# Design review: a nanobody against a bacterial HMA domain-containing protein

The target was a bacterial HMA domain-containing protein.

Target sequence: MVKKVFLIKDMHCTACVMRVEGIEDDLPGIKHISASYQKQQMSVEYDENQVSEAQIISAVARLGYHVEMN

Starting nanobody, numbered sequentially along the chain: QVQLQESGGGLVQAGGSLRLSCAASGRTLSNYVAGWFRQAPGKEREFVATVIWNYGITVYADFVKGRFTLSRDNAKNMVYLQMNSLKPEDTAVYYCGAATERSANLRSSRNFYWGQGTQVTVSS

Modelled complex:
Amino acid sequence: MVKKVFLIKDMHCTACVMRVEGIEDDLPGIKHISASYQKQQMSVEYDENQVSEAQIISAVARLGYHVEMN
Amino acid sequence: QVQLQESGGGLVQAGGSLRLSCAASGRTLSNYVAGWFRQAPGKEREFVATVIWNYGITVYADFVKGRFTLSRDNAKNMVYLQMNSLKPEDTAVYYCGAATERSANLRSSRNFYWGQGTQVTVSS
């Protein structure tokens, strides 16, 4: 079980948050997800044996949002 | 299964540049994480740079500090590493690696398929 916070600077509204949080529907290994457009952050708790960081980042990208990579 | 073949290594003076190439065959890199790791004698294989193929999203190790640039050519199924401002501590065997998105951590060698490696030697 891993918990990570992802920055999504192009998430600006409540509808954006709802779309981003919706990725758990496609990724059954996500146990908890919470996004905030005020903080421009997505907090994800997931089972690393069922879903990967790369899959999470790809799911956000598929919606048209971008996880900031450093 | 994906097969990987590196090229472009060699001997270069400190401050110099090299461009590494990696050809993938057997499968396209769609739905893969691909990139570069390196291993110096007596050390563990170390993350350098990887890309989430479908979106071109790249991550770099902290020691890179803008000196190296990963790029990909989707049509040729190729990944490249442009290495600038090389230092003697960059001396290592550089491995091209790939893992499926499902199995990959972006900064870890876990579950990667590997090429044979290409030697990079940086002299002062």
């Amino acid at each position: 079980m891993v918990k990570k916070v992802f920055l999504i600077k192009d998430m600006h509204c409540t509808a954006c948050v709802m779309r981003v949080e919706g990725i758990e529907d496609d990724l059954p290994g996500i146990k908890h997800i919470s996004a905030s457009y005020q903080k421009q952050q997505m907090s994800v708790e997931y089972d690393e044996n069922q879903v990967s960081e790369a899959q999470i980042i790809s799911a956000v990208a598929r919606l048209g949002y971008h996880v900031e990579m450093n | 299964q994906v097969q990987l073949q590196e090229s472009g290594g060699g001997l270069v003076q400190a401050g110099g540049s090299l461009r590494l190439s990696c050809a993938a065959s057997g499968r396209t890199l769609s739905n893969y994480v691909a990139g570069w790791f390196r291993q110096a004698p007596g050390k563990e294989r170390e993350f350098v740079a990887t890309v989430i193929w479908n979106y071109g999203i790249t991550v770099y190790a902290d020691f890179v500090k803008g000196r190296f640039t990963l790029s990909r050519d989707n049509a040729k199924n190729m990944v490249y590493l442009q290495m600038n401002s090389l230092k003697p501590e960059d001396t290592a065997v550089y491995y091209c690696g790939a893992a499926t998105e499902r199995s990959a951590n972006l900064r870890s060698s876990r579950n990667f398929y590997w090429g044979q490696g290409t030697q990079v030697t940086v002299s002062s």

Every structure and binding outcome described here was computed, not measured.

## 1. L106I and R107M

The CDR3 mutations L106I and R107M were predicted to impair binding severely. In the starting nanobody, L106 lay at the edge of contact with target E53, A54, I57 and M69, and R107 formed a salt bridge with target E53. The variant, with one side chain reshaped and the other's charge removed, could not be placed reliably on the target. The starting sequence remained the working design.

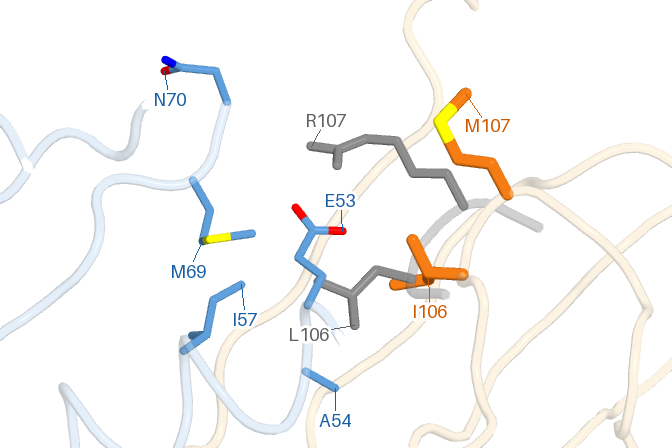
L106I and R107M overlaid on the earlier pose, with old side chains in gray, new ones in orange, and target residues including E53, I57 and M69 in blue. Each close-up shows one of several predicted models, with close polar atoms joined by dashes; the discussion ignores those that don't recur across predictions.

## 2. N54S and R107M

Predicted affinity decreased sharply with N54S in CDR2 and R107M in CDR3. Binder N54 had made no consistent target contact, and no dependable binding mode emerged. Two poor variants now shared R107M, which cast suspicion on replacing the arginine, although neither isolated that mutation.

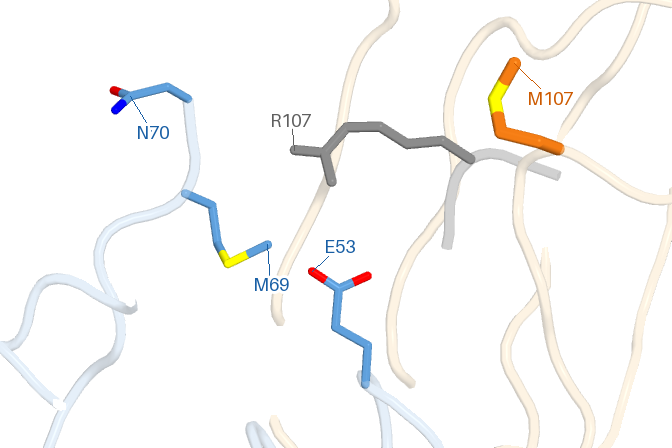
R107M overlaid on the earlier pose, beside target E53, M69 and N70.

## 3. I52L and I57V

Together, I52L and I57V in CDR2 were predicted to improve binding. Binder I52 had packed against target A54 and I57, whereas leucine met I57 and S58 on the same helix. Binder V57, one carbon smaller than before, kept target I57 but gave up M69.

In CDR3, L106 settled against target A54 and R107 against target M69, so the gain may have come from redistributed packing across both loops. Both mutations entered the working design.

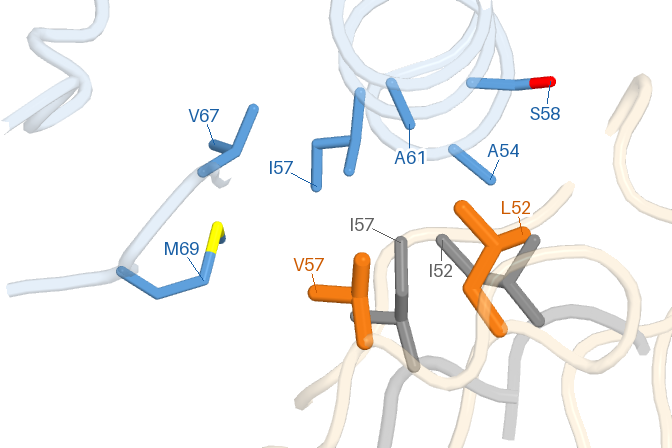
Binder mutations I52L and I57V with target A54, I57, S58 and M69.

## 4. Y55Q and L106K

Pairing Y55Q in CDR2 with L106K in CDR3 was expected to hurt badly. Binder Y55 had rested on target S58, A61 and R62, while L106 had covered target A54 and I57 and made a backbone hydrogen bond to E53. The new placement was uncertain, but a charged lysine would plausibly suit that nonpolar patch poorly.

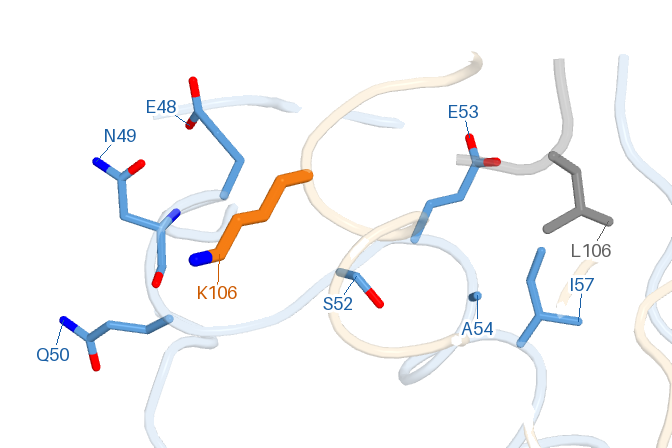
L106K overlaid on the earlier pose, near target E53, A54 and I57.

## 5. Y55F and E101Y

The variant carrying Y55F and E101Y was far inferior by the score. E101 in CDR3 had packed against target A54 and Q55, with a hydrogen bond to S58 and a backbone hydrogen bond to S52. Tyrosine introduced a bulky ring there, while binder position 55 lost only a hydroxyl. Without a trustworthy complex, neither change could be singled out.

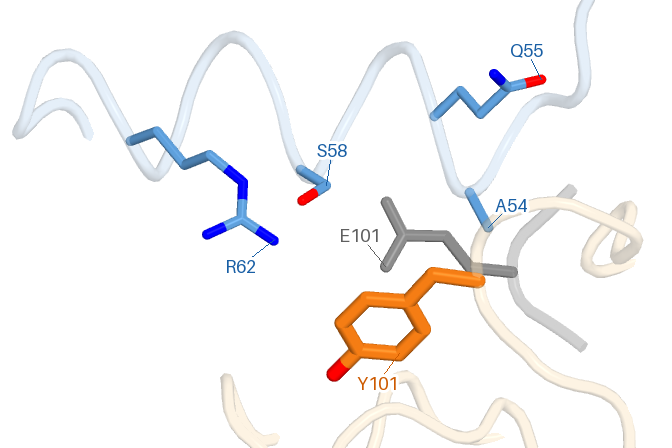
E101Y with target A54, Q55, S58 and R62.

## 6. R102Q and N105L

R102Q and N105L, both in CDR3, were predicted to be very harmful. Binder R102 had leaned on target Q55, and N105 on target E53. Leucine offers a carboxylate no polar partner, which may have mattered, but the variant had no reliable pose in which to check this.

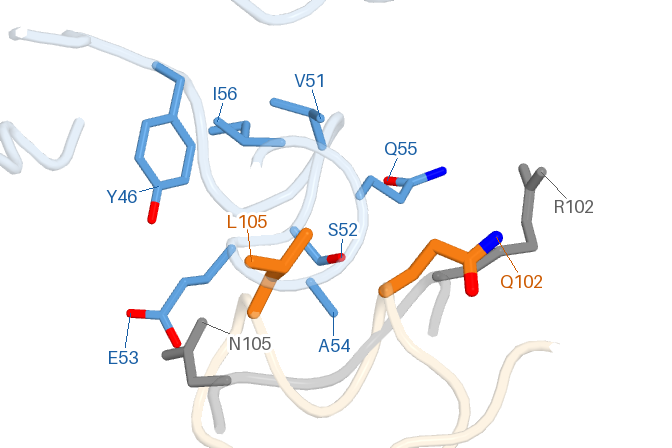
R102Q and N105L overlaid on the earlier pose, near target Y46, E53 and Q55.

## 7. E101Y and L106A

With E101Y and L106A, predicted affinity decreased steeply. Both original CDR3 residues had touched target A54, near the start of the helix. Adding a ring at one position and trimming the other to a methyl group may have spoiled that fit, though the new contacts could not be established.

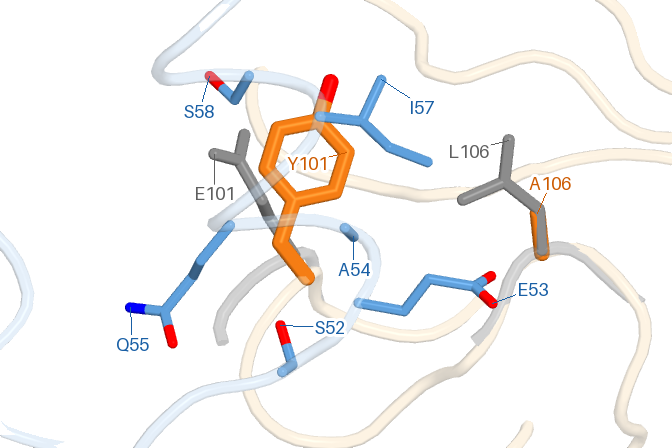
E101Y and L106A overlaid on the earlier pose, near target A54, Q55, I57 and S58.

## 8. L52I, N54S and R110L

The combination of L52I, N54S and R110L was inferior by the score, though less drastically than the preceding losses. Restored binder I52 met target A54 and I57 instead of I57 and S58. Binder positions 54 and 110 had no stable contact before or after.

The other differences lay in CDR3. E101 lost target Q55, and A104 and L106 lost their backbone hydrogen bonds to target A54 and E53, respectively, although L106 now packed against E53. Binder R107 regained its salt bridge to E53 but approached the target's positively charged K4. The lost bonds and this repulsion may have outweighed the gains.

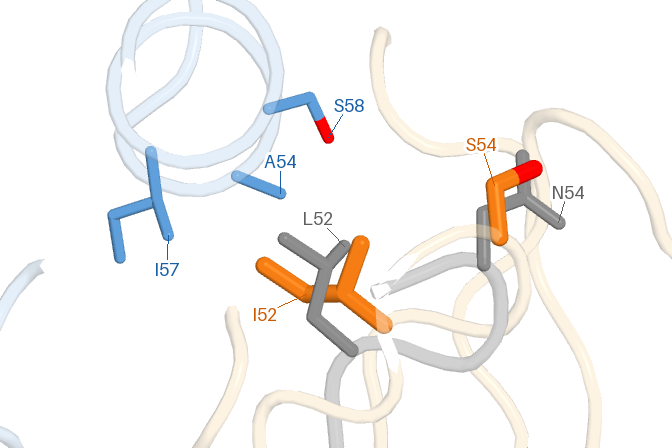
L52I and N54S with target A54, I57 and S58.

## 9. V57I and L106V

V57I and L106V were predicted to impair binding greatly. Both binder positions had contacted target I57, and the variant found no convincing placement. Isoleucine at binder position 57 had been compatible with the starting complex, so the likelier problem was that valine lacked the reach of L106.

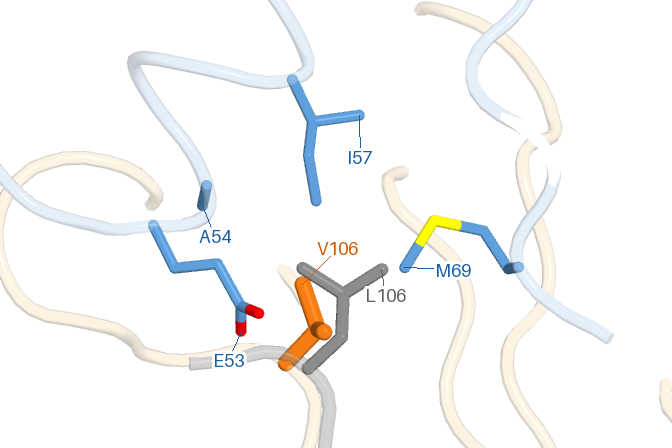
L106V with target E53, A54, I57 and M69.

## 10. L52F and R102K

Introducing L52F and R102K was expected to hurt considerably. Binder L52 had sat against target I57 and S58, and R102 against target Q55. Lysine preserved the charge, whereas phenylalanine may have been too bulky beside the helix. The modelled complex was too uncertain to confirm this.

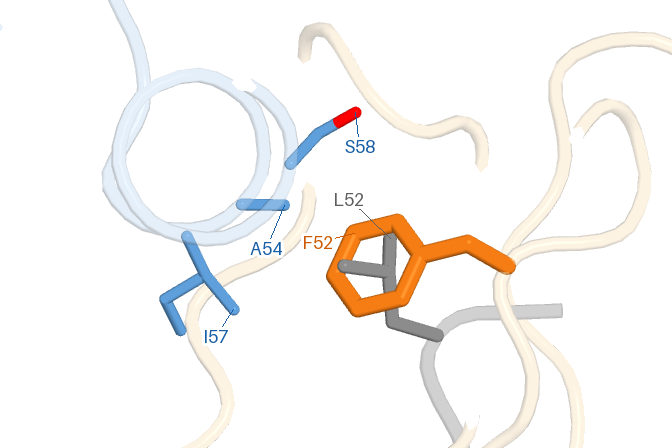
L52F with target A54, I57 and S58.

## 11. N105D and L106F

A large decrease in predicted affinity followed N105D and L106F. Binder N105 had packed against target E53, and aspartate put a like charge beside it. F106 kept the leucine's contacts and added packing against target E53 and M69, while binder R107 lost M69. Charge repulsion or displacement of the arginine by the ring could each have contributed.

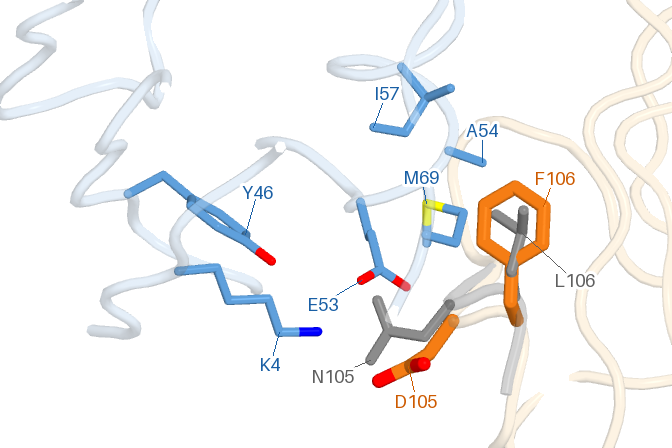
N105D and L106F with target K4, E53, A54, I57 and M69.

## 12. V33I, E101N and R107F

The triple mutation V33I, E101N and R107F was predicted to be highly harmful. V33 in CDR1 had only grazed target A54, whereas binder E101 had hydrogen-bonded to target S52 and S58, and R107 had lain against target M69. No credible pose remained, so the contacts could not apportion the loss.

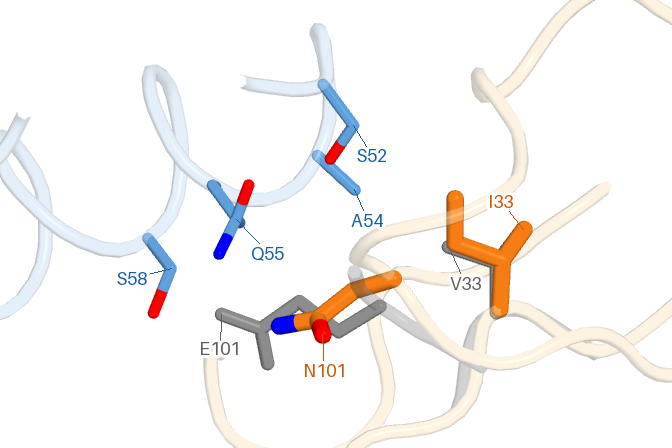
E101N and V33I overlaid on the earlier pose, near target S52, A54, Q55 and S58.

## 13. Y55V and N105D

Predicted affinity increased with Y55V and N105D. Valine kept only target A61 from the tyrosine's footprint, and binder L52 gained target A54. D105 still sat against the like-charged target E53, but also formed a salt bridge with K4 on a target strand.

That bridge, absent in variant 11, may have offset the repulsion, although the two mutations were not separated. Both joined I52L and I57V in the working design.

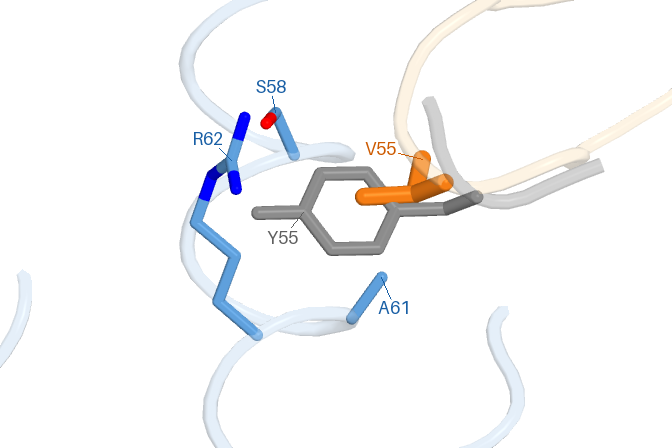
Y55V with target S58, A61 and R62.

## 14. N54V and R107L

N54V with R107L proved far inferior by the score. Binder N54 had only brushed target R62, and R107 had packed against target M69. The variant's position on the target was unresolved, suggesting that hydrophobicity alone might not replace arginine's length and charge.

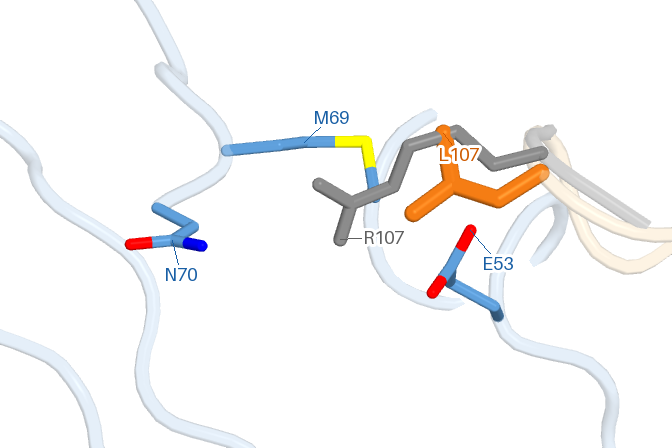
R107L overlaid on the earlier pose, beside target E53, M69 and N70.

## 15. D105T and R107Y

The CDR3 pair D105T and R107Y was predicted to impair binding markedly. Threonine could not reproduce the salt bridge to target K4, and tyrosine put a rigid ring where flexible arginine had met target M69. Either could explain why no well-defined complex was obtained.

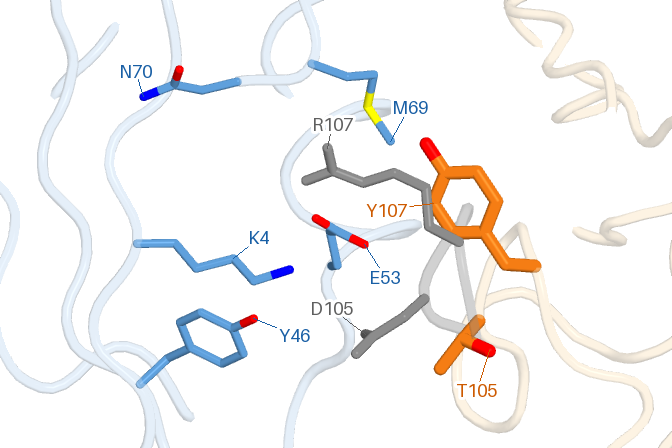
D105T and R107Y with target K4, Y46, E53 and M69.

## 16. L52T and S103A

L52T in CDR2 and S103A in CDR3 were expected to hurt substantially. Binder L52 had spanned target A54, I57 and S58, but the smaller, polar threonine scarcely reached I57. Binder position 103 remained in marginal contact with target S52, making lost hydrophobic packing in CDR2 the more plausible cause.

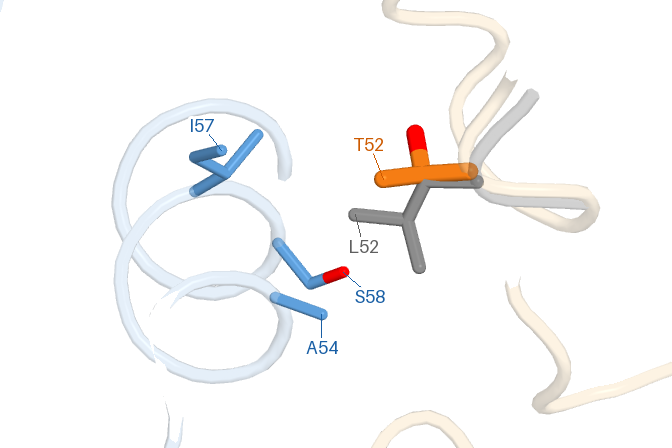
L52T with target A54, I57 and S58.

## 17. R102Y and A104V

Combining R102Y and A104V greatly decreased predicted affinity. Y102 packed against target Q55, which the arginine by then touched only lightly, and V104 kept the backbone-to-backbone hydrogen bond with target A54. Binder L106 gained packing against target E53, but L52 lost target S58, and E101 lost target A54 and Q55. The new side chains may have been accommodated at their neighbours' expense.

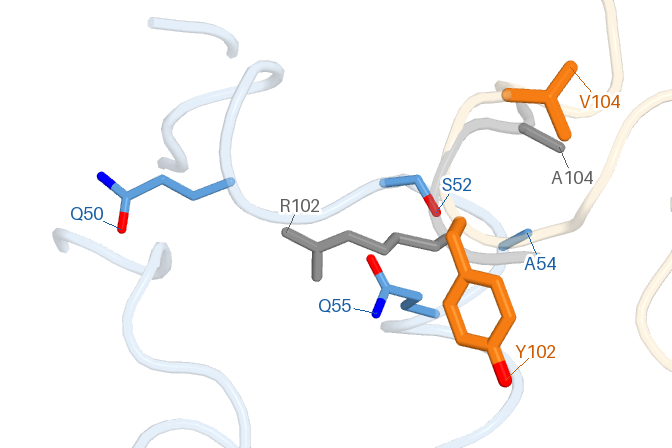
R102Y and A104V with target Q50, S52, A54 and Q55.

## 18. L52I, V55Y and E101I

L52I, V55Y and E101I were jointly predicted to be helpful. The first two restored starting residues: I52 kept target A54 and I57 but lost S58, and Y55 again covered target S58, A61 and R62. I101 gave up glutamate's hydrogen bond to target S58 while retaining the backbone bond to S52 and the packing against A54 and Q55.

Isoleucine may have supplied that packing without the cost of partly burying a charge, though the tyrosine's broader footprint could also account for the gain. All three mutations passed into the working design.

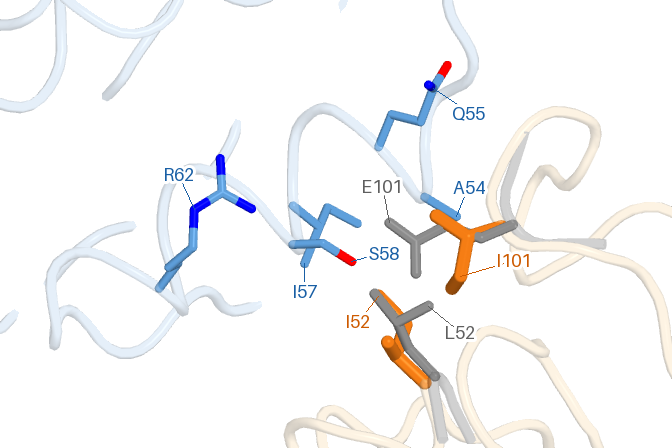
E101I and L52I with target A54, Q55, I57 and S58.

## 19. V33Y, L106I and R107M

V33Y, L106I and R107M together were predicted to be strongly harmful. Y33 in CDR1 gained a hydrogen bond to target E53, and M107 preserved contact with target M69. I106 kept its backbone bond but packed against target E53 instead of A54 and I57.

The nanobody shifted, so that Y55 lost target A61 and R62, and V57 lost target I57. The new hydrogen bond apparently did not repay the lost packing.

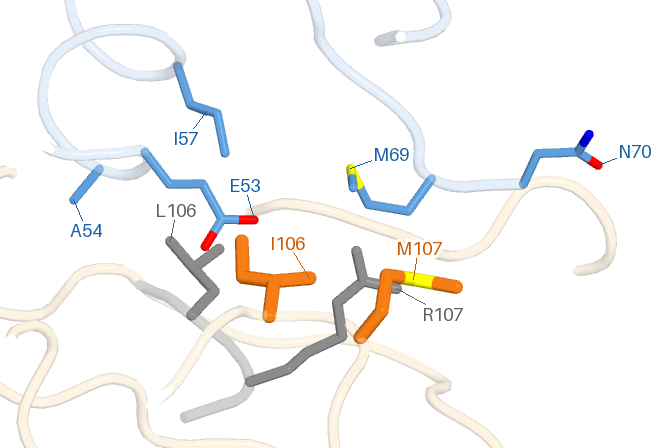
L106I and R107M with target E53, A54, I57 and M69.

## The final design

Variant 18 was the best overall, differing from the start by I57V, E101I and N105D. Its predicted affinity was far higher than the starting nanobody's, and its interface was modelled with confidence.

Final sequence: QVQLQESGGGLVQAGGSLRLSCAASGRTLSNYVAGWFRQAPGKEREFVATVIWNYGVTVYADFVKGRFTLSRDNAKNMVYLQMNSLKPEDTAVYYCGAATIRSADLRSSRNFYWGQGTQVTVSS

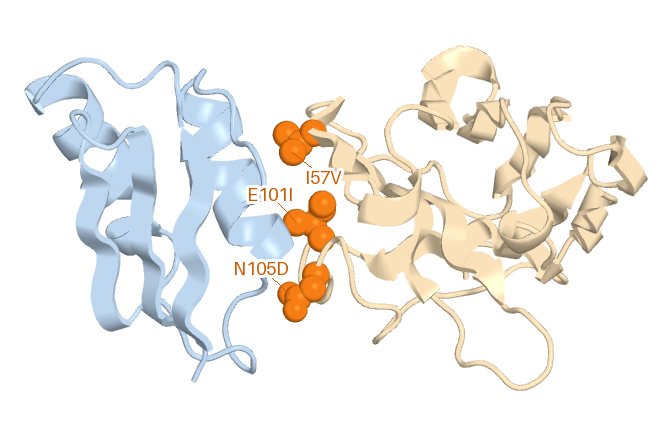
The final complex, with the target in pale blue, the binder in pale orange, and side chains that differ from the start as orange spheres.

## What the target wanted from a binder

The predictions favored close hydrophobic coverage of the target helix around A54 and I57. This came from isoleucine or leucine at binder position 52, valine at 57 and leucine at 106. Isoleucine at binder position 101 covered target A54 and Q55, and tyrosine at 55 extended the interface to target S58, A61 and R62, although glutamate and valine, respectively, were also accommodated.

The favored polar contacts were backbone hydrogen bonds from binder positions 101, 104 and 106 to target S52, A54 and E53, respectively. Aspartate suited binder position 105 when it reached target K4. Binder V59 and R107 covered target M69, and R102 met target Q55. A salt bridge from R107 to target E53 was not required.

The predictions disfavored every variant that replaced binder L106, R107 or R102, as well as those with phenylalanine or threonine at 52, or tyrosine or asparagine at 101. These mutations always came with others, so each warning is an inference. More broadly, bulkier side chains that gained a local contact while loosening existing packing went with lower predicted affinity.